# Substitutions in an antibody Fv against ribosomal protein L11 methyltransferase

The target was the 50S ribosomal protein L11 methyltransferase of a Chloroflexota bacterium, possibly a single domain of it. All structures were predicted, and every binding outcome was computed from them rather than measured.

Target sequence: MKIDLYIARGDAIAEDALTVIAEGASSAGLDDAAIETIEVASDDEARALRCLGSPTIRVEGLDIEYGEREPPETTSGDRYYSTPEGWRRLPTAGMVAFAIRETRARLGGGS

Starting design: VH: QVQLVQSGAELKKPGSSVKVSCKASGYNIKLHSMNWVKQAPGQGLEWIGRIFALLGSTHYNQDFKDKATLTVDKSTNTAYMELSSLRSEDTAVYYCARKQYSALSDWGQGTLVTVSS VL: DIQMTQSPSTLSASVGDRVTITCKASENVGSFLSWYQQKPGKAPKLLIYGASFLYTGVPSRFSGSGSGTDFTLTISSLQPDDFATYYCGQSQSYPLTFGQGTKVEVK

Numbering is sequential along each chain. Binder residues are marked VH or VL, and unmarked residues belong to the target.

The starting Fv sat along a target helix. VH Arg50 and VH Lys99 formed salt bridges with Glu15, which also accepted a hydrogen bond from VL Tyr94, while VH Ser102 hydrogen-bonded to Asp16. VH Leu31, His32, Phe52, Leu54 and Leu55 covered the stretch from Glu15 to Glu23. VL Phe32 rested on Ala12 and Ile13, and VL Phe53 on Arg88.

## VH L55F and VL Y94F

This pair was a predicted setback. VH Phe55 lay against Leu18 as leucine had, but VL Phe94 lacked the hydroxyl that had bonded to Glu15. That loss may have outweighed a new bond from VH Ser33 to Glu15, though neither substitution was tested alone.

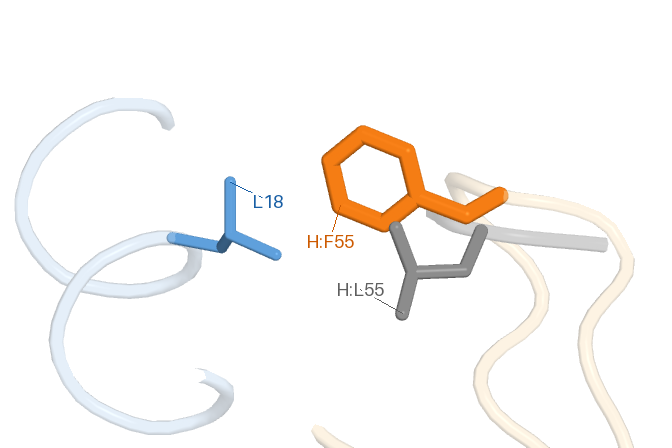
VH L55F beside Leu18, with the old side chain gray, the new one orange and target residues blue. These views use one predicted model apiece and draw its polar contacts as dashes; the text goes by what most predictions agree on, which may be fewer bonds.

## VH S33N

Predicted affinity with VH S33N was far lower than for the running best. The serine had only grazed Glu15, and with asparagine no reliable pose emerged, leaving no contacts to explain the drop.

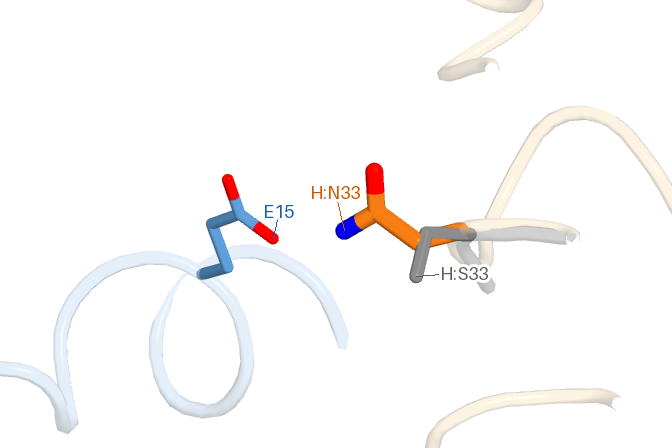
VH S33N near Glu15, overlaid on the earlier design's pose.

## VH L55R

Carrying VH L55R, the Fv was predicted to bind much more weakly. Leucine had rested on Leu18, whereas the arginine variant found no dependable placement. A charged group probably suited this hydrophobic surface poorly.

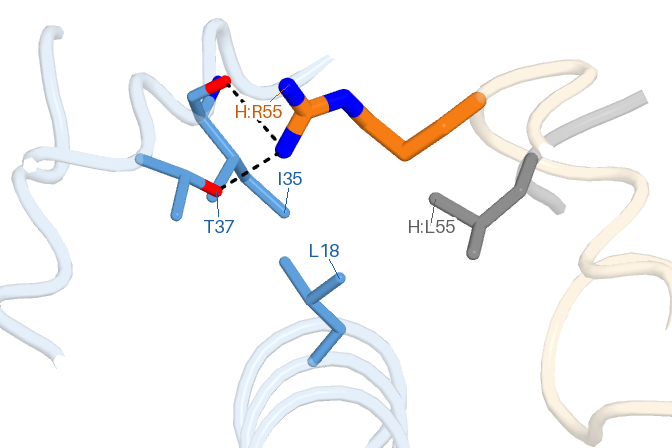
VH L55R with Leu18, Ile35 and Thr37.

## VH Y101E

With VH Y101E, the running best was outperformed in the prediction, and the substitution was kept. Tyrosine had merely brushed Asp16, and glutamate was similarly peripheral to Asp16 and Leu90. VH Lys99 switched its salt bridge from Glu15 to Asp16, so the benefit may have been indirect.

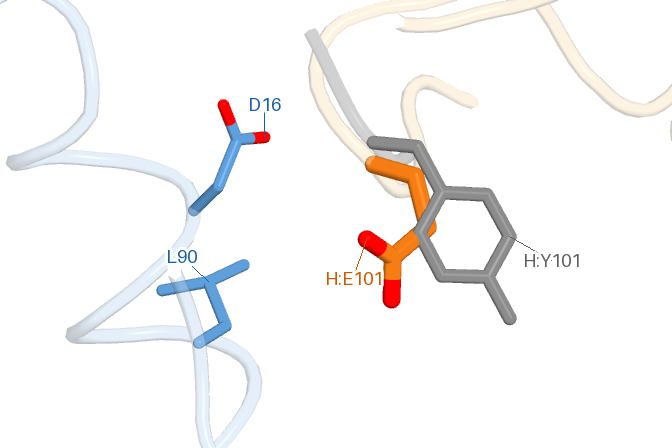
VH Y101E with Asp16 and Leu90.

## VH S33F and VL Y94H

With these substitutions the modelled complex appeared more stable, and both were carried forward. Where serine had made no lasting contact, VH Phe33 packed against Glu15 and Leu18, plausibly filling a gap. VL His94 preserved the hydrogen bond to Glu15.

Around them, VH Lys99 regained Glu15 and VH Phe52 moved from Glu15 to Leu18. VH Leu31 reached Ser26, giving up Glu23 and its backbone bond to Thr19.

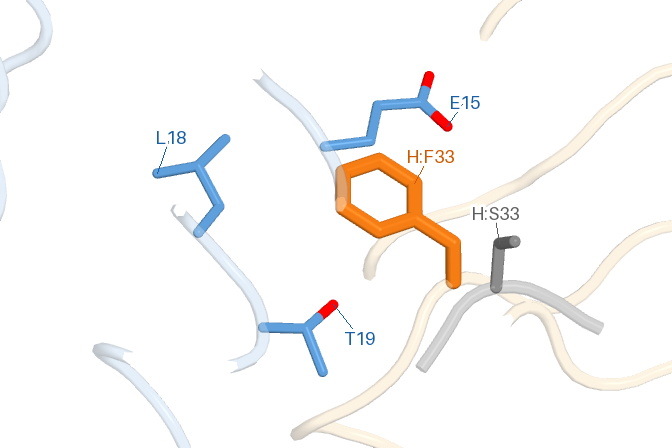
VH S33F with Glu15, Leu18 and Thr19.

## VH L31W and VL F53D

The prediction for this candidate was a large setback. VH Trp31 covered Ala22 and Ser26 just as leucine had, and VL Asp53 lost the phenylalanine's faint contact with Arg88. Such small differences did not account for the size of the drop.

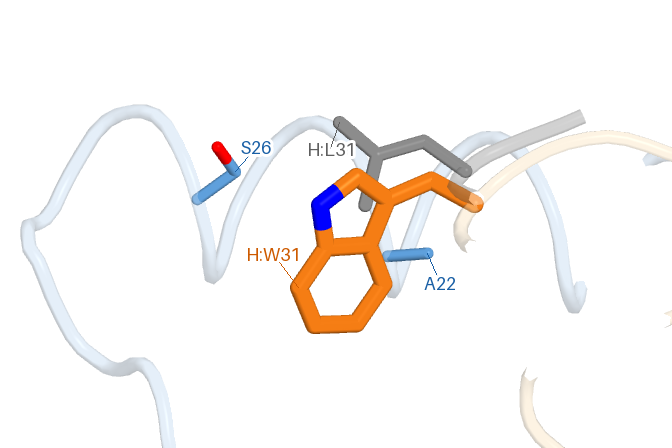
VH L31W with Ala22 and Ser26.

## VH L31I and VH F52L

Computed affinity for this pair was far below that of the running best. VH Ile31 kept Ala22 but traded Ser26 for Glu23, VH Leu52 touched Ala22 as well as Leu18, and the pose shifted. Both positions stayed hydrophobic, suggesting that side-chain shape mattered.

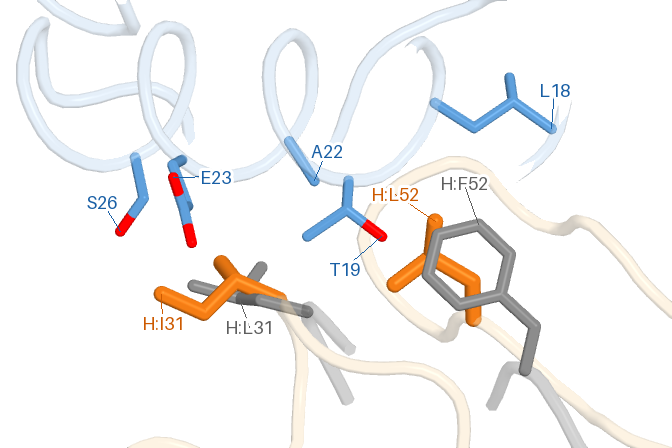
VH L31I and VH F52L with Leu18, Thr19, Ala22, Glu23 and Ser26.

## VH G56D, VH S102G and VL G30R

Carrying these three, the Fv was predicted to be a stronger binder, and it became the running best. VL Arg30 formed salt bridges with the loop residues Asp11 and Asp78, which glycine had not reached, although it also came near the like-charged Arg89. VH Gly102 lost the serine's side-chain bond to Asp16 but kept the backbone one. VH position 56 stayed clear of the target. The new charge pairing was a plausible source of the gain, but was never isolated.

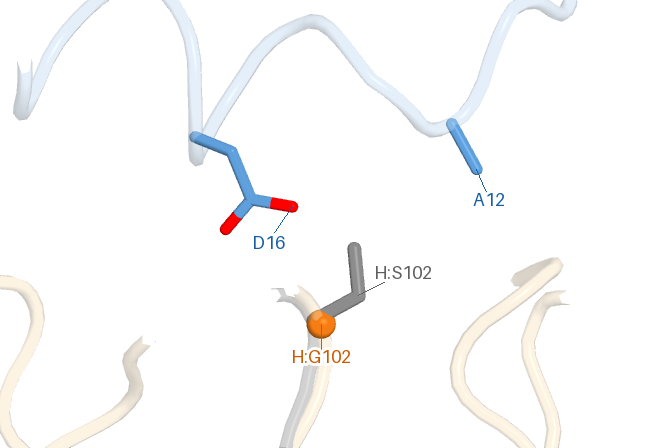
VH S102G with Ala12 and Asp16.

## VH L31F, VH F52M and VL F53Y

Against this candidate, the running best remained the better predicted binder. VH Phe31 matched the leucine's contacts, and VL Tyr53 picked up Arg88. VH Met52, however, only skimmed Leu18, where phenylalanine had packed. Added packing from VH Arg50 and VH Leu55 apparently did not compensate.

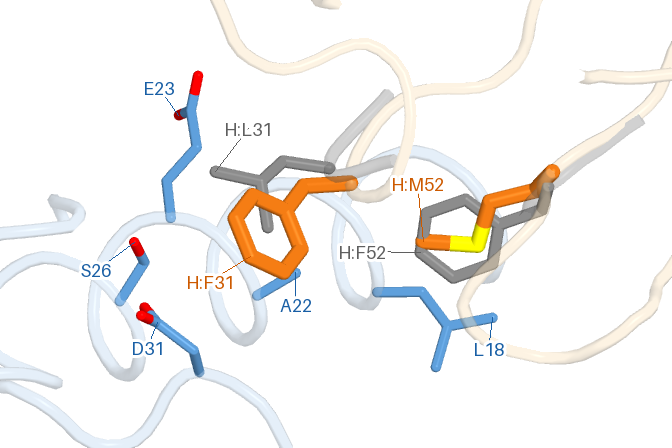
VH L31F and VH F52M with the target's Leu18, Ala22, Glu23, Ser26 and Asp31.

## VH F33S, VL F32Y and VL Q92Y

The computed complex appeared far less stable with this set, and no trustworthy pose was found. Previously VH Phe33 had covered Glu15 and Leu18, VL Phe32 had covered Ala12 and Ile13, and VL Gln92 had bonded to the Gly10 backbone. Disturbing all of them together may have left too little anchorage.

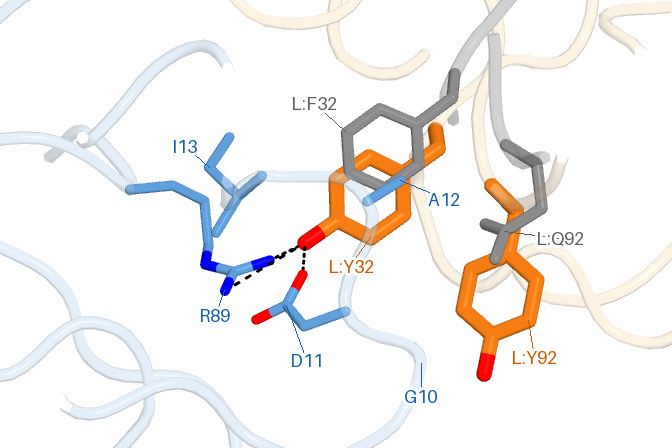
VL F32Y and VL Q92Y with Gly10, Asp11, Ala12, Ile13 and Arg89.

## VH L54I and VH L55N

Together these were a predicted step back. VH Ile54 retained the contact with Ala22, while VH Asn55 lost the leucine's light touch on Leu18 and Ile35. A short polar side chain probably offered little to those hydrophobic residues.

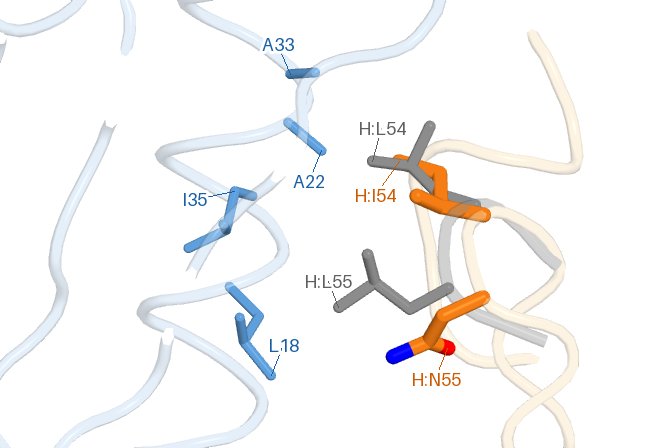
VH L54I and VH L55N with Leu18, Ala22, Ala33 and Ile35.

## VH F33K

VH F33K gave far lower predicted affinity than the running best. The ring's packing on Glu15 and Leu18 gave way to an unresolved pose. Lysine might have been expected to pair with Glu15, but VH Arg50 and VH Lys99 already did so, and the site seemed to prefer an aromatic surface to more charge.

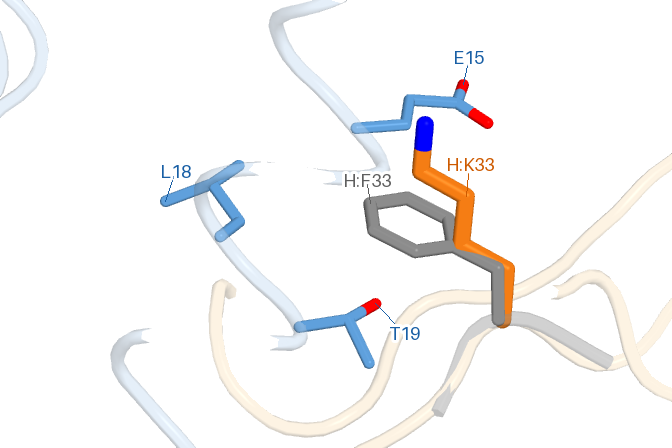
VH F33K overlaid on the earlier design's pose, with Glu15, Leu18 and Thr19.

## VH H32R, VH E101R and VL F32Y

With these substitutions the Fv was expected to bind more weakly. VH Arg32 stayed on Thr19 and turned the hydrogen bond with Glu23 into a salt bridge, while VH Arg101 remained marginal. VL Tyr32 bonded to Arg89 but lost Ile13, and VL Arg30 let go of Asp11. The new polar contacts may not have repaid those losses.

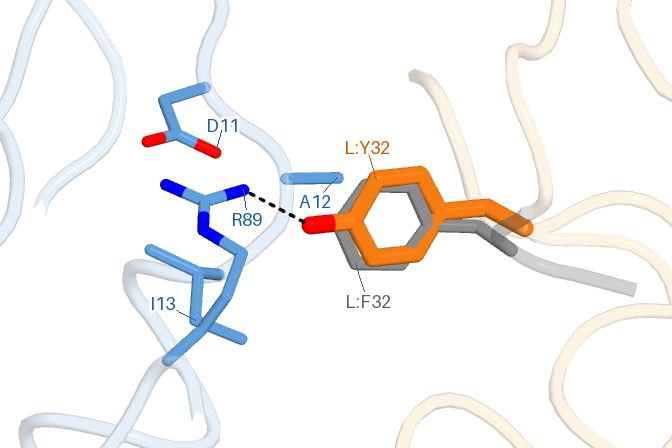
VL F32Y with Asp11, Ala12, Ile13 and Arg89.

## VH H32D, VH K99E and VL H94V

The running best was by far the better predicted binder, and this candidate had no credible pose. VH His32 had bonded to Glu23, and VH Lys99 and VL His94 to Glu15. The replacements offered these glutamates like charges or a side chain unable to hydrogen-bond, so repulsion and lost pairing were likely causes.

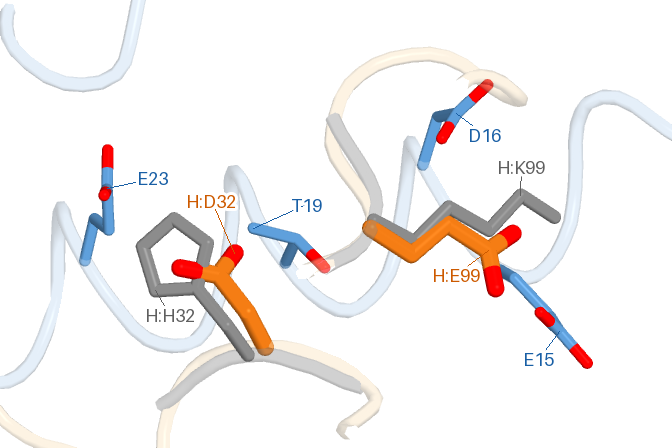
VH H32D and VH K99E overlaid on the earlier design's pose, with Glu15, Asp16, Thr19 and Glu23.

## VH L31Q, VH H32S and VH E101H

Carrying this trio, the modelled complex appeared less stable. VH Gln31 kept Ala22 and hydrogen-bonded to Ser26 instead of packing against it, and VH His101 stayed peripheral. VH Ser32 hardly reached Thr19 and lost the bond to Glu23, suggesting it was too short to replace histidine.

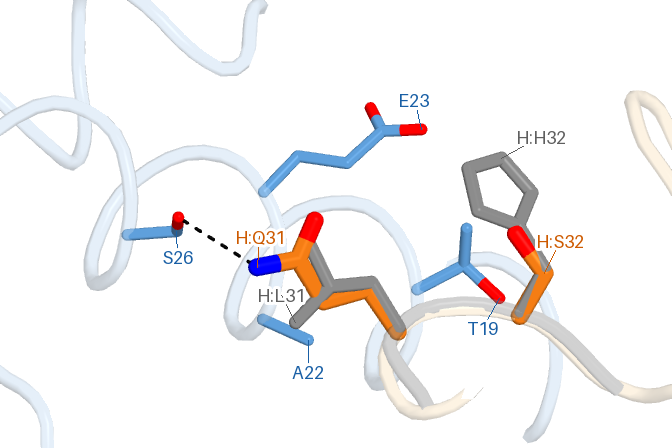
VH L31Q and VH H32S with Thr19, Ala22, Glu23 and Ser26.

## VH F33L, VH F52M and VL F53W

This combination was a large predicted setback. VH Leu33 kept Glu15 but exchanged Leu18 for Thr19, and VH Met52 touched both Leu18 and Thr19. VH His32 lost Thr19 and Glu23, and VH Leu31 lost Ser26. VL Trp53 and VL Tyr49 engaged Arg88, and VH Lys99 gained Asp16, but these additions apparently could not offset a looser hold on the helix.

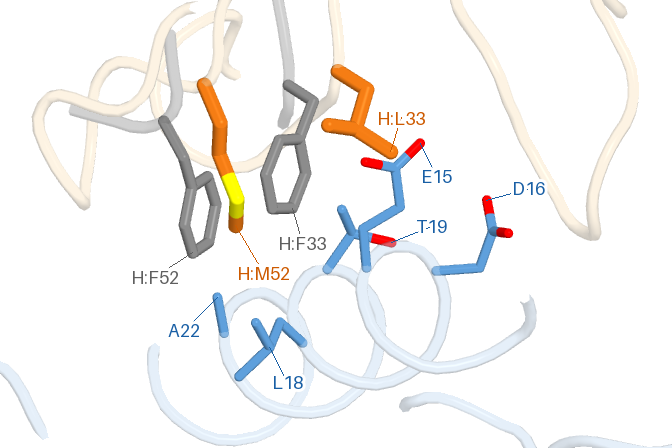
VH F33L and VH F52M with Glu15, Asp16, Leu18, Thr19 and Ala22.

## VH L31E, VH L55M and VH G102I

Predicted affinity for this candidate was lower than for the running best. VH Glu31 kept Ala22 and hydrogen-bonded to Ser26, VH Met55 packed more fully on Leu18, and VH Ile102 added packing to the backbone bond with Asp16. These apparent gains left the result unexplained, although an acid placed near Glu23 could have been costly.

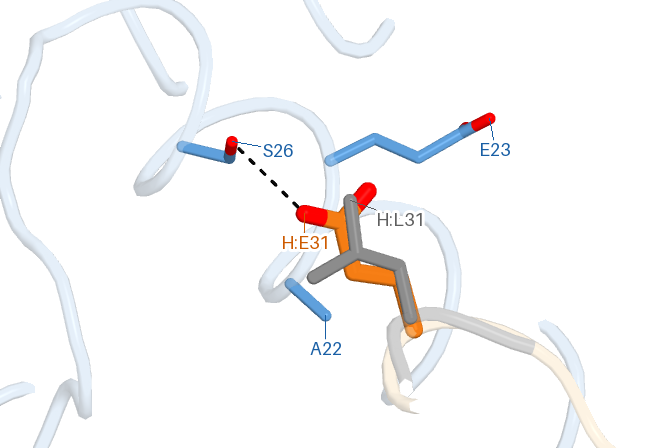
VH L31E with Ala22, Glu23 and Ser26.

## The overall best design

The best design carried VH S33F, G56D, Y101E and S102G with VL G30R and Y94H. It had a confidently modelled interface and was predicted to bind far better than the start.

Its sequence: VH: QVQLVQSGAELKKPGSSVKVSCKASGYNIKLHFMNWVKQAPGQGLEWIGRIFALLDSTHYNQDFKDKATLTVDKSTNTAYMELSSLRSEDTAVYYCARKQEGALSDWGQGTLVTVSS VL: DIQMTQSPSTLSASVGDRVTITCKASENVRSFLSWYQQKPGKAPKLLIYGASFLYTGVPSRFSGSGSGTDFTLTISSLQPDDFATYYCGQSQSHPLTFGQGTKVEVK

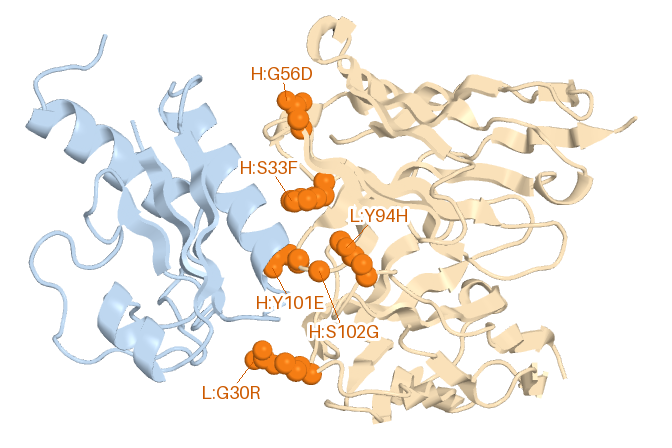
The whole final complex, with the target pale blue, the binder pale orange and the side chains that differ from the start as orange spheres.

## What the target wants from a binder

The predictions favored positive charges and hydrogen-bond donors facing the target's acids. VH Arg50, VH Lys99 and VL His94 surrounded Glu15, VH His32 met Glu23, and VL Arg30 reached Asp11 and Asp78. The backbone of VH Gly102 bonded to Asp16, and VL Gln92 to the backbone of Gly10. Just outside these contacts, glutamate was preferred to tyrosine at VH 101.

For the nonpolar surfaces, they favored phenylalanine at VH 33 and VH 52 over Leu18, leucine at VH 31 and VH 54 over Ala22, and VL Phe32 over Ala12 and Ile13. Leucine was also best left at VH 55. Many of these preferences rested on combined substitutions.

The clearest things to avoid, in these predictions, were asparagine or lysine at VH 33 and arginine at VH 55. Acids directly facing Glu15 or Glu23 also looked unfavorable, as did trading established packing on the helix for new contacts with Arg88 or Arg89.